# Designing a minibinder against steroid delta-isomerase

The target was steroid delta-isomerase from Xanthobacteraceae.

Target sequence: MTHSEGTDVTLTREQMLRHAEAWIAAWNRRDVEAVLSAFADNARFRSPFALQVTGRAALEGRPAIEAYWRQALARIERLEFRLLAAICDEPGQRMVVHYEATLGDTTRRACEIFVFRGGLKIEAEALYGDTAALPAGG

Starting binder sequence: NELLDAILRILEENPGLPPEIISALIKAVNAGEDALAGILSEEEKEHFESVRQKLQDRFFEMAGEVEI

Here is the predicted structure of the unmutated complex.
């Protein structure tokens, strides 16, 4: 993903699908730099957990998003994402990544919504479903 | 600052605060800082940020399930 600012730069559906795969792989490597590289400098990130920990409706800008993710990752012993589907709205330059997220002992189905402008993500929103994981074992 | 002093005492005296209470305290720090926006000195801004960070650290410690 490039850091283009031109209004005539758009992603094709195929590029969005490849982005979803790369995004899953980057998280599975715990590679925050790779995940952030797709974001515009002033991008916003939202999630219910981020709201609770920051008290703000959205994290504004890459430094705030990076700080949040590194703090969260420090508390997560196991991270495993599995891509289920990528649903693309090419004319609208947005997509939903539907995935299974294992974070620690809990596995949930999740969605993350990406909005692109100029080929970069300007918004991302993570939404997690209810837990179905068994209690943690010794 | 009386708000920040009270919050620090609560943290020190209550090591087992539930995450939802910690989240409410974070929102209180944010609201206090927002109400004083434009009149806080740099030292006072740093104090708000320091207390917020302590609350966030405690939130991550007390949360049962962490998300990204």
């Amino acid at each position: 993903m490039t850091h283009s600012e031109g209004t005539d730069v758009t992603l094709t559906r195929e590029q969005m699908l490849r982005h979803a795969e790369a995004w899953i792989a980057a998280w599975n490597r715990r590679d925050v730099e790779a995940v952030l590289s797709a974001f515009a400098d002033n991008a916003r990130f939202r999630s219910p957990f981020a709201l609770q920990v920051t008290g703000r409706a959205a994290l504004e800008g890459r430094p705030a998003i990076e700080a949040y993710w590194r703090q969260a990752l420090a508390r997560i012993e196991r991270l495993e994402f599995r891509l289920l589907a990528a649903i693309c709205d090419e004319p609208g330059q947005r997509m939903v990544v539907h995935y299974e997220a294992t974070l620690g002992d809990t596995t949930r189905r999740a969605c993350e919504i990406f909005v692109f402008r100029g080929g970069l993500k300007i918004e991302a929103e993570a939404l997690y479903g209810d837990t179905a994981a068994l209690p943690a074992g010794g | 600052n009386e708000l920040l002093d009270a919050i620090l005492r609560i943290l020190e005296e209550n090591p087992g605060l539930p995450p939802e209470i910690i989240s409410a305290l974070i929102k209180a720090v944010n609201a206090g800082e927002d109400a004083l926006a434009g009149i806080l000195s740099e030292e006072e801004k740093e104090h708000f940020e320091s207390v917020r960070q302590k609350l966030q650290d405690r939130f991550f410690e007390m949360a049962g399930e962490v998300e990204i």

Every structure and outcome here was computed, so "stronger" and "weaker" describe predictions rather than measured affinities.

## 1. N30Q

The binder's N30, in helix 2, hydrogen-bonded to the backbone of target T54 and rested against target R56. Lengthening it to glutamine gave a mutant expected to be a weaker binder than the starting design.

Q30 still touched R56, but the hydrogen bond was gone, as was the contact between binder K27 and target G55. The extra methylene probably carried the amide out of position.

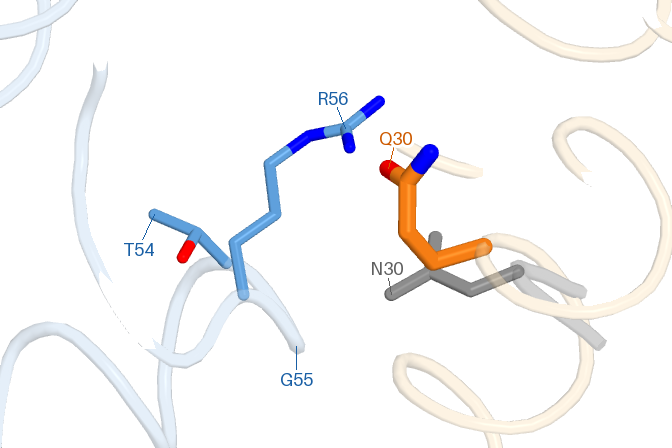
N30Q beside target T54, G55 and R56, with the old side chain in gray, the new one in orange and target residues in blue. Only one of the repeated predictions is pictured each time, with dashes for its possible hydrogen bonds; the discussion ignores those that don't recur across predictions.

## 2. A63S

In the binder's C-terminal loop, A63 lay against target F49. With serine there, the design was expected to bind more weakly.

S63 kept that contact, while binder V66 lost touch with target R75. A hydroxyl may have been less welcome beside the aromatic ring than a plain methyl group.

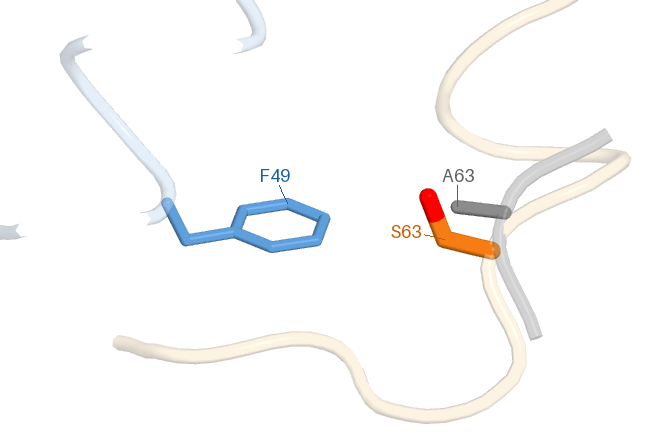
A63S next to target F49.

## 3. D34P

Proline replaced the binder's D34, a helix 2 residue that formed a salt bridge with target R56. The prediction was for a weaker binder.

P34 made no lasting contact with the target, and binder N30 no longer leaned on R56. Proline both removes the charge and tends to disturb helices, so either effect could have been responsible.

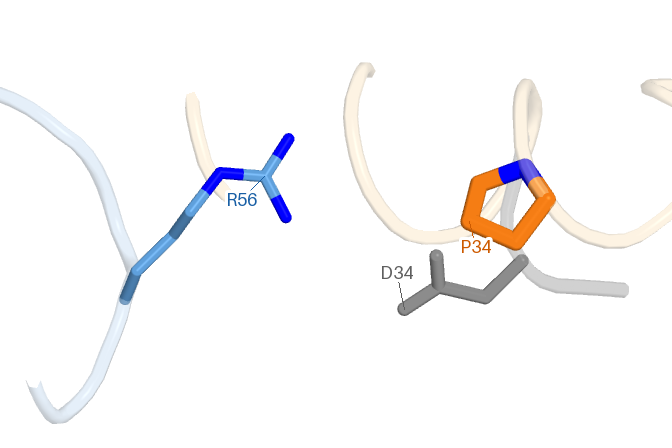
D34P with target R56.

## 4. I68D

The binder's last residue, I68, nestled against target W27 and F81, and its backbone hydrogen-bonded to target Y128. Changing it to aspartate was expected to make a far weaker binder.

The mutant could not be placed reliably on the target, leaving its contacts unknown. A likely cause was the cost of taking a charged side chain out of water and into aromatic surroundings.

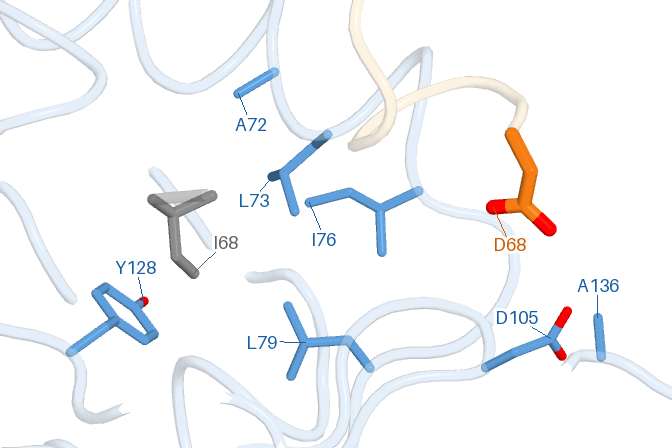
I68D laid onto the earlier design's pose, among target residues including L73, I76, L79 and Y128.

## 5. I26R

On helix 2, binder I26 sat against target V53 and T54. This mutant put arginine there and was predicted to bind much more weakly.

No trustworthy bound arrangement emerged. Isoleucine had offered a compact, nonpolar surface, and a long, charged arginine was presumably hard to accommodate in the same space.

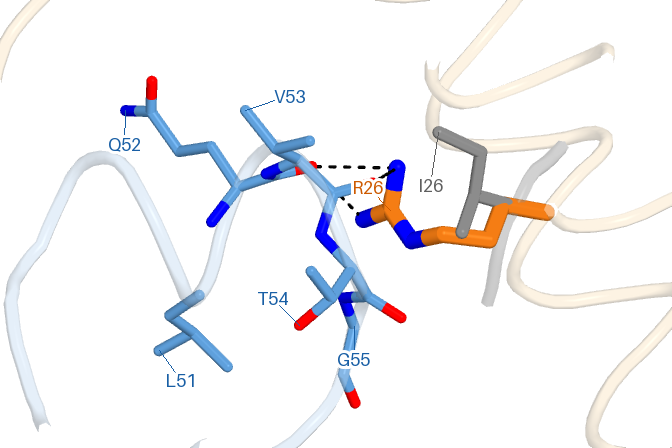
I26R alongside target residues L51 through G55.

## 6. I68T

Threonine was tried in place of binder I68, the terminal residue touching target W27 and F81. A weaker binder was the expected result.

T68 kept W27 but lost F81. Its backbone hydrogen-bonded to target W69 and Y128, and its side chain also bonded to Y128. The added polar contacts apparently did not make up for a less hydrophobic side chain.

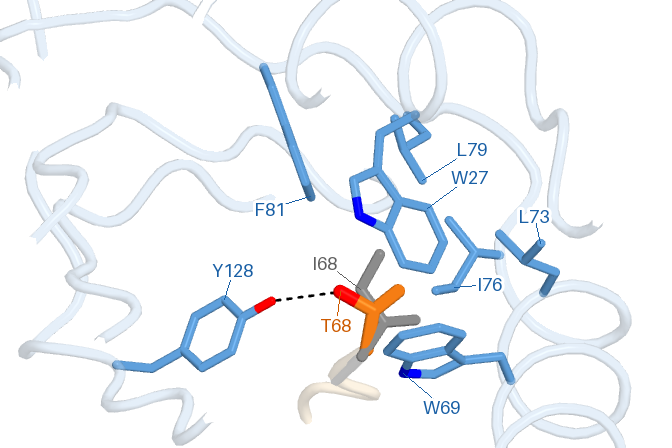
I68T among target residues including W27, W69, F81 and Y128.

## 7. F60T

Binder F60, in helix 3, spread across target F49, V53, Y68, Q71, A72 and R75. Swapping it for threonine produced what was expected to be a far weaker binder, so the starting design remained the current lead.

T60 reached only R75, and binder A63 came away from target F49. A small, branched side chain probably could not cover the broad patch that the ring had occupied.

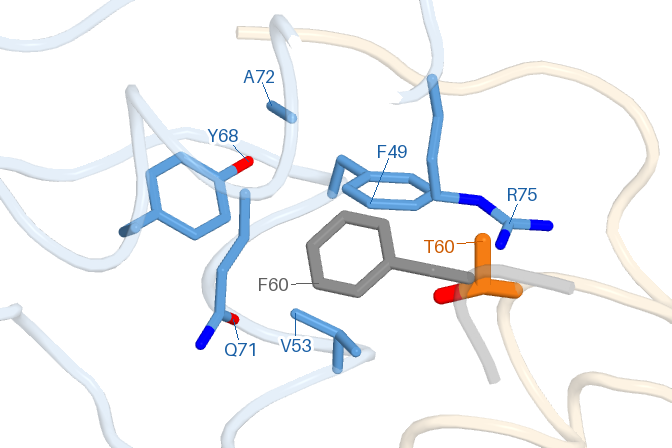
F60T with target F49, V53, Y68, Q71, A72 and R75.

## 8. E67Q

In the binder's terminal loop, E67 touched target F49, R108 and Y128, formed a salt bridge with R108, and hydrogen-bonded through its backbone to target Y68. The glutamine mutant was expected to be a stronger binder and became the current lead.

Q67 gave up R108 and met target L103 instead, keeping the other contacts. A neutral amide may have suited these largely nonpolar neighbors better than a carboxylate. A salt bridge does not always repay the cost of partly burying a charge.

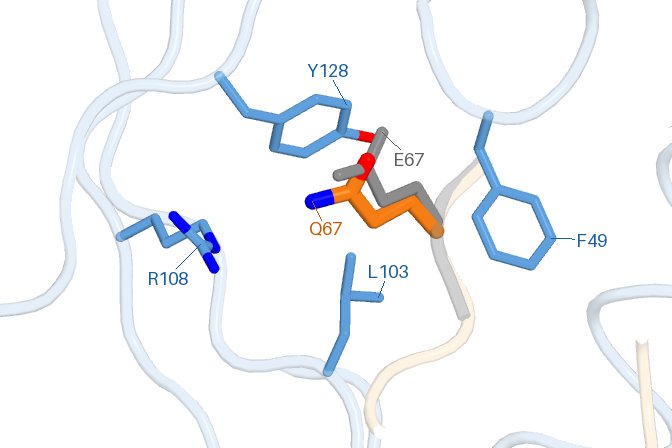
E67Q among target F49, L103, R108 and Y128.

## 9. F60Y

With E67Q carried forward, binder F60 contacted target F49, V53, Q71, A72 and R75. Mutation to tyrosine added a hydroxyl to its ring. Predicted binding strengthened, making F60Y+E67Q the current lead.

Y60 touched the same residues, and a salt bridge appeared between binder D57 and target R75. Tyrosine plausibly preserved the ring's fit while offering a polar tip to a patch that included Q71 and R75. Whether the new salt bridge contributed was unclear.

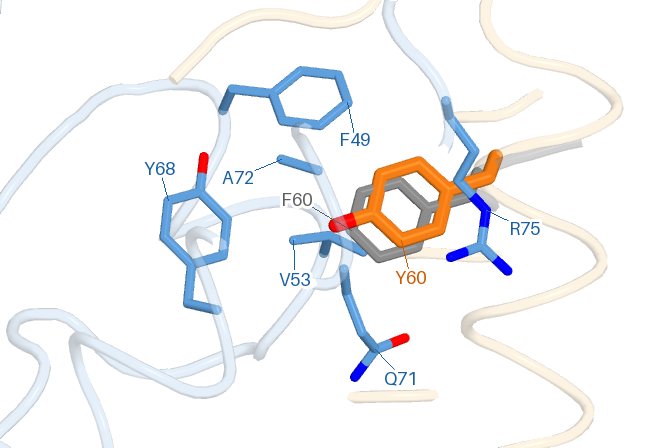
F60Y against target F49, V53, Y68, Q71, A72 and R75.

## 10. Q56T

From helix 3, binder Q56 lay against target V53 and hydrogen-bonded to its backbone. A threonine here was expected to give a weaker binder than the current lead.

T56 only grazed target V53 and Q71. Farther away, the backbone of binder I68 traded a hydrogen bond with target S47 for one with target W69. Threonine was probably too short to reach the V53 backbone as glutamine had.

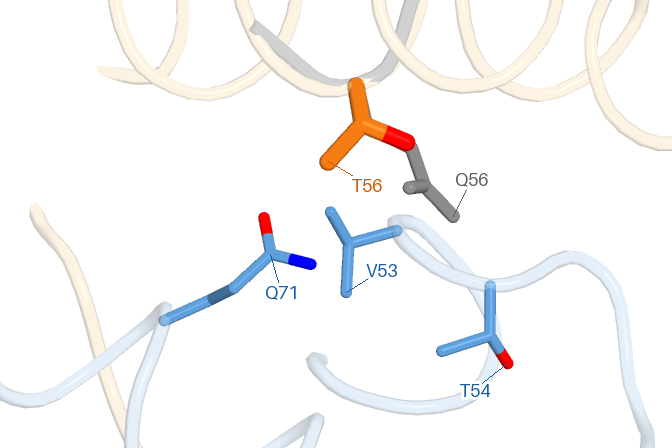
Q56T near target V53, T54 and Q71.

## 11. Y60Q

Glutamine replaced binder Y60, whose ring covered target F49, V53, Q71, A72 and R75. This mutant was expected to be a much weaker binder.

Q60 held on to F49, Q71 and R75 but lost V53 and A72, and the salt bridge from binder D57 to target R75 disappeared. A flexible, polar chain seemed a poor substitute for a flat aromatic surface.

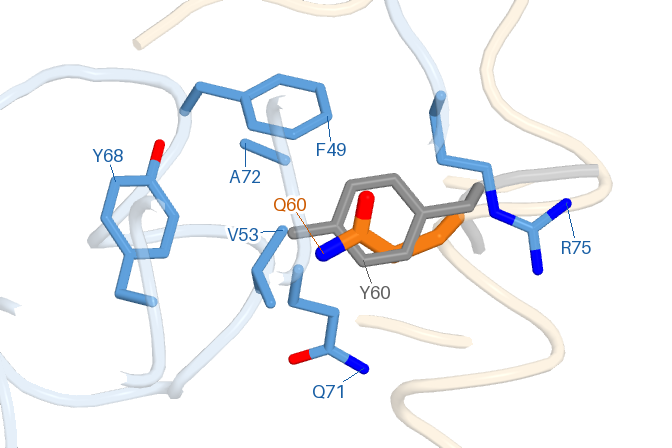
Y60Q with target F49, V53, Y68, Q71, A72 and R75.

## 12. N30D

Binder N30, which bonded to the backbone of target T54 and touched target R56, was changed to the similarly shaped aspartate. The modelled outcome was a far weaker binder.

D30 made only glancing contact with target T54, G55 and R56. Asparagine can donate a hydrogen bond to a backbone carbonyl, whereas charged aspartate cannot. That loss likely outweighed any attraction to the nearby arginine. Together with N30Q, this suggested that both the donor and its reach mattered.

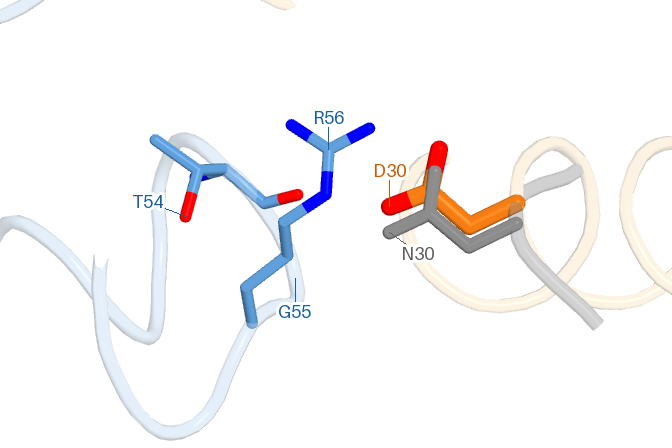
N30D beside target T54, G55 and R56.

## 13. I68V

In the current lead, binder I68 touched target W27 and F81, with backbone hydrogen bonds to target S47 and Y128. Trimmed to valine, the design was expected to bind about equally well, and the mutation was not kept.

V68 contacted target W27 and L73, without those hydrogen bonds. Valine held its own where the similarly shaped threonine had not, albeit in an earlier design, suggesting that nonpolar character mattered more here than hydrogen bonding.

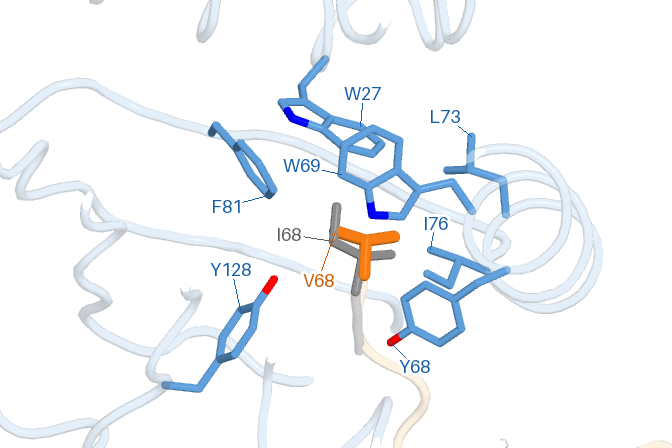
I68V among target residues including W27, L73, F81 and Y128.

## 14. R9K

The binder's R9, in helix 1, had no persistent contact with the target. Exchanging it for lysine preserved the positive charge. The mutant was expected to be a stronger binder, and R9K+F60Y+E67Q became the current lead.

K9 did not engage the target either, so the contacts did not explain the gain.

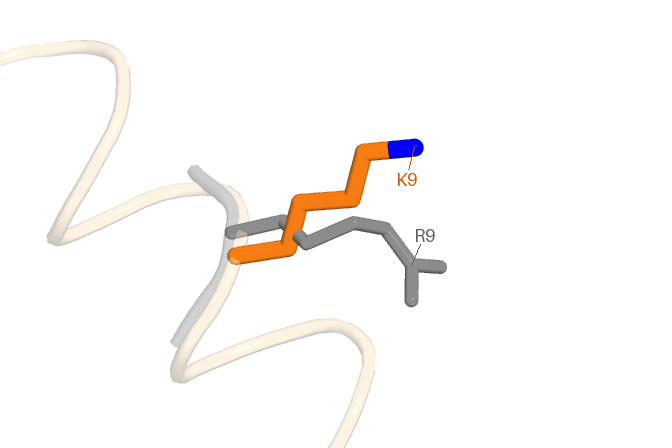
R9K, with no target residue close enough to be drawn.

## 15. Y60Q

With R9K now in place, glutamine was again substituted for binder Y60, which still lay across target F49, V53, Q71, A72 and R75. Once more, a far weaker binder was predicted.

Q60 touched only Q71 and R75, hydrogen-bonding to R75 through both backbone and side chain. Binder Q53 lost its hydrogen bond to target Q71, and binder I68 lost its backbone bond to target Y68. The new polar contacts apparently could not replace the ring's packing.

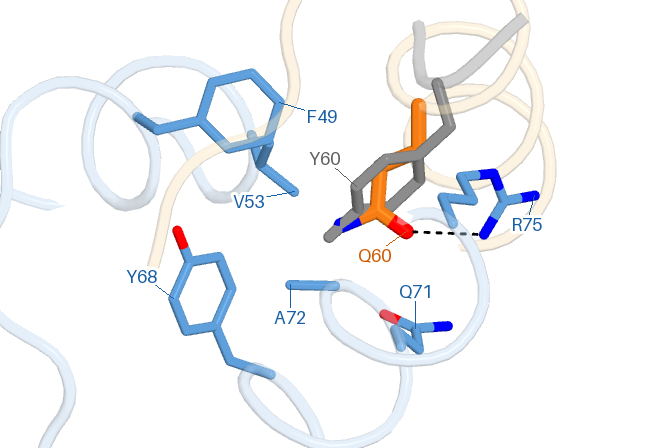
Y60Q among target F49, V53, Y68, Q71, A72 and R75.

## 16. K27H

Histidine took the place of binder K27, which rested on target G55 from helix 2. Binding was expected to be weaker than for the current lead.

H27 still touched G55, and binder N30 even gained a hydrogen bond to that residue's backbone. These contacts offered no clear reason for the decline.

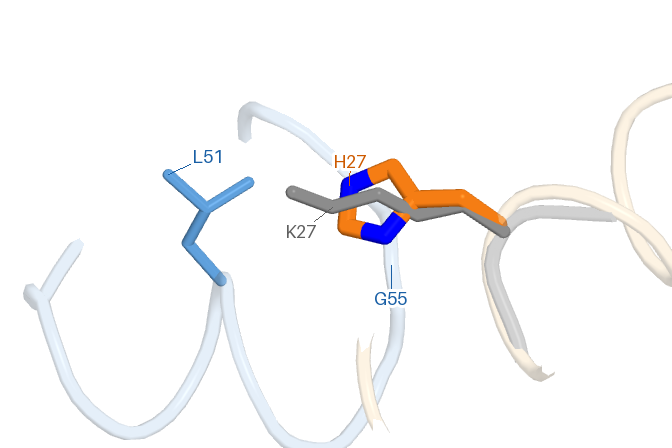
K27H near target L51 and G55.

## 17. Y60F

This mutation removed the hydroxyl from binder Y60, restoring the original phenylalanine at the position facing target F49, V53, Q71, A72 and R75. The mutant was expected to be a weaker binder, so tyrosine stayed.

F60 touched the same residues, but binder I68 lost its backbone hydrogen bond to target Y68. The outcome agreed with the earlier gain from F60Y, although the ring's own contacts did not reveal why the hydroxyl helped.

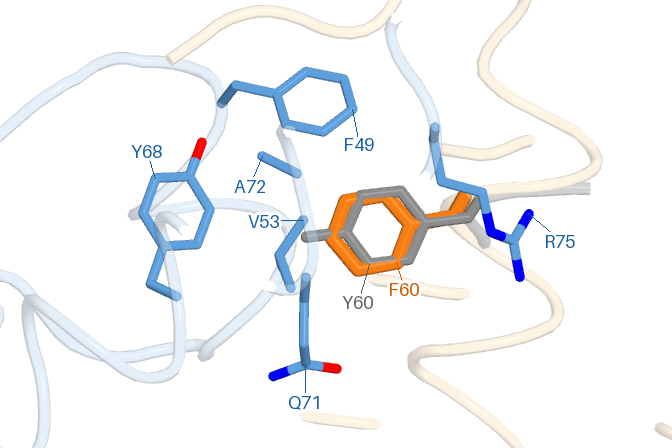
Y60F against target F49, V53, Y68, Q71, A72 and R75.

## The final design

The best design carried R9K+F60Y+E67Q. It was expected to be a far stronger binder than the starting design, and its interface was predicted with confidence.

Final binder sequence: NELLDAILKILEENPGLPPEIISALIKAVNAGEDALAGILSEEEKEHFESVRQKLQDRFYEMAGEVQI

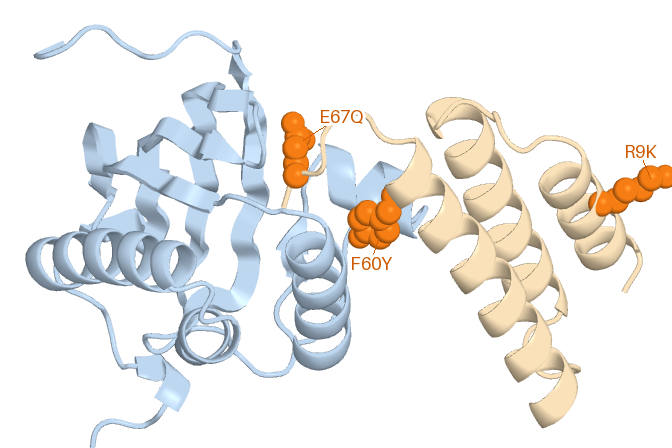
The whole final complex, with the target in pale blue, the binder in pale orange and the side chains changed by R9K+F60Y+E67Q as orange spheres.

## What this target wants from a binder

The predictions favored an aromatic ring at binder position 60, spanning target F49, V53, Q71, A72 and R75. Tyrosine did better than phenylalanine, while threonine and glutamine did far worse. They also favored nonpolar side chains at binder positions 26 and 68: isoleucine at 26 against target V53 and T54, and isoleucine or valine at 68 against target W27. The charged residues tried at those positions were very costly.

Along the target backbone at V53 and T54, the predictions preferred amides of a particular length, with glutamine at binder position 56 and asparagine at 30. Nearby, binder D34 paired with target R56 and fared better than proline. At binder position 67, however, neutral glutamine beat a salt-bridging glutamate. Alanine was preferred to serine at 63, and lysine was preferred to histidine at 27 and to arginine at 9, the last two for reasons the contacts left open.

Above all, the predictions argued against trading nonpolar packing at binder positions 26, 60 and 68 for charge or extra hydrogen bonds, and against changing the length or chemistry of the amides that reached the target's backbone.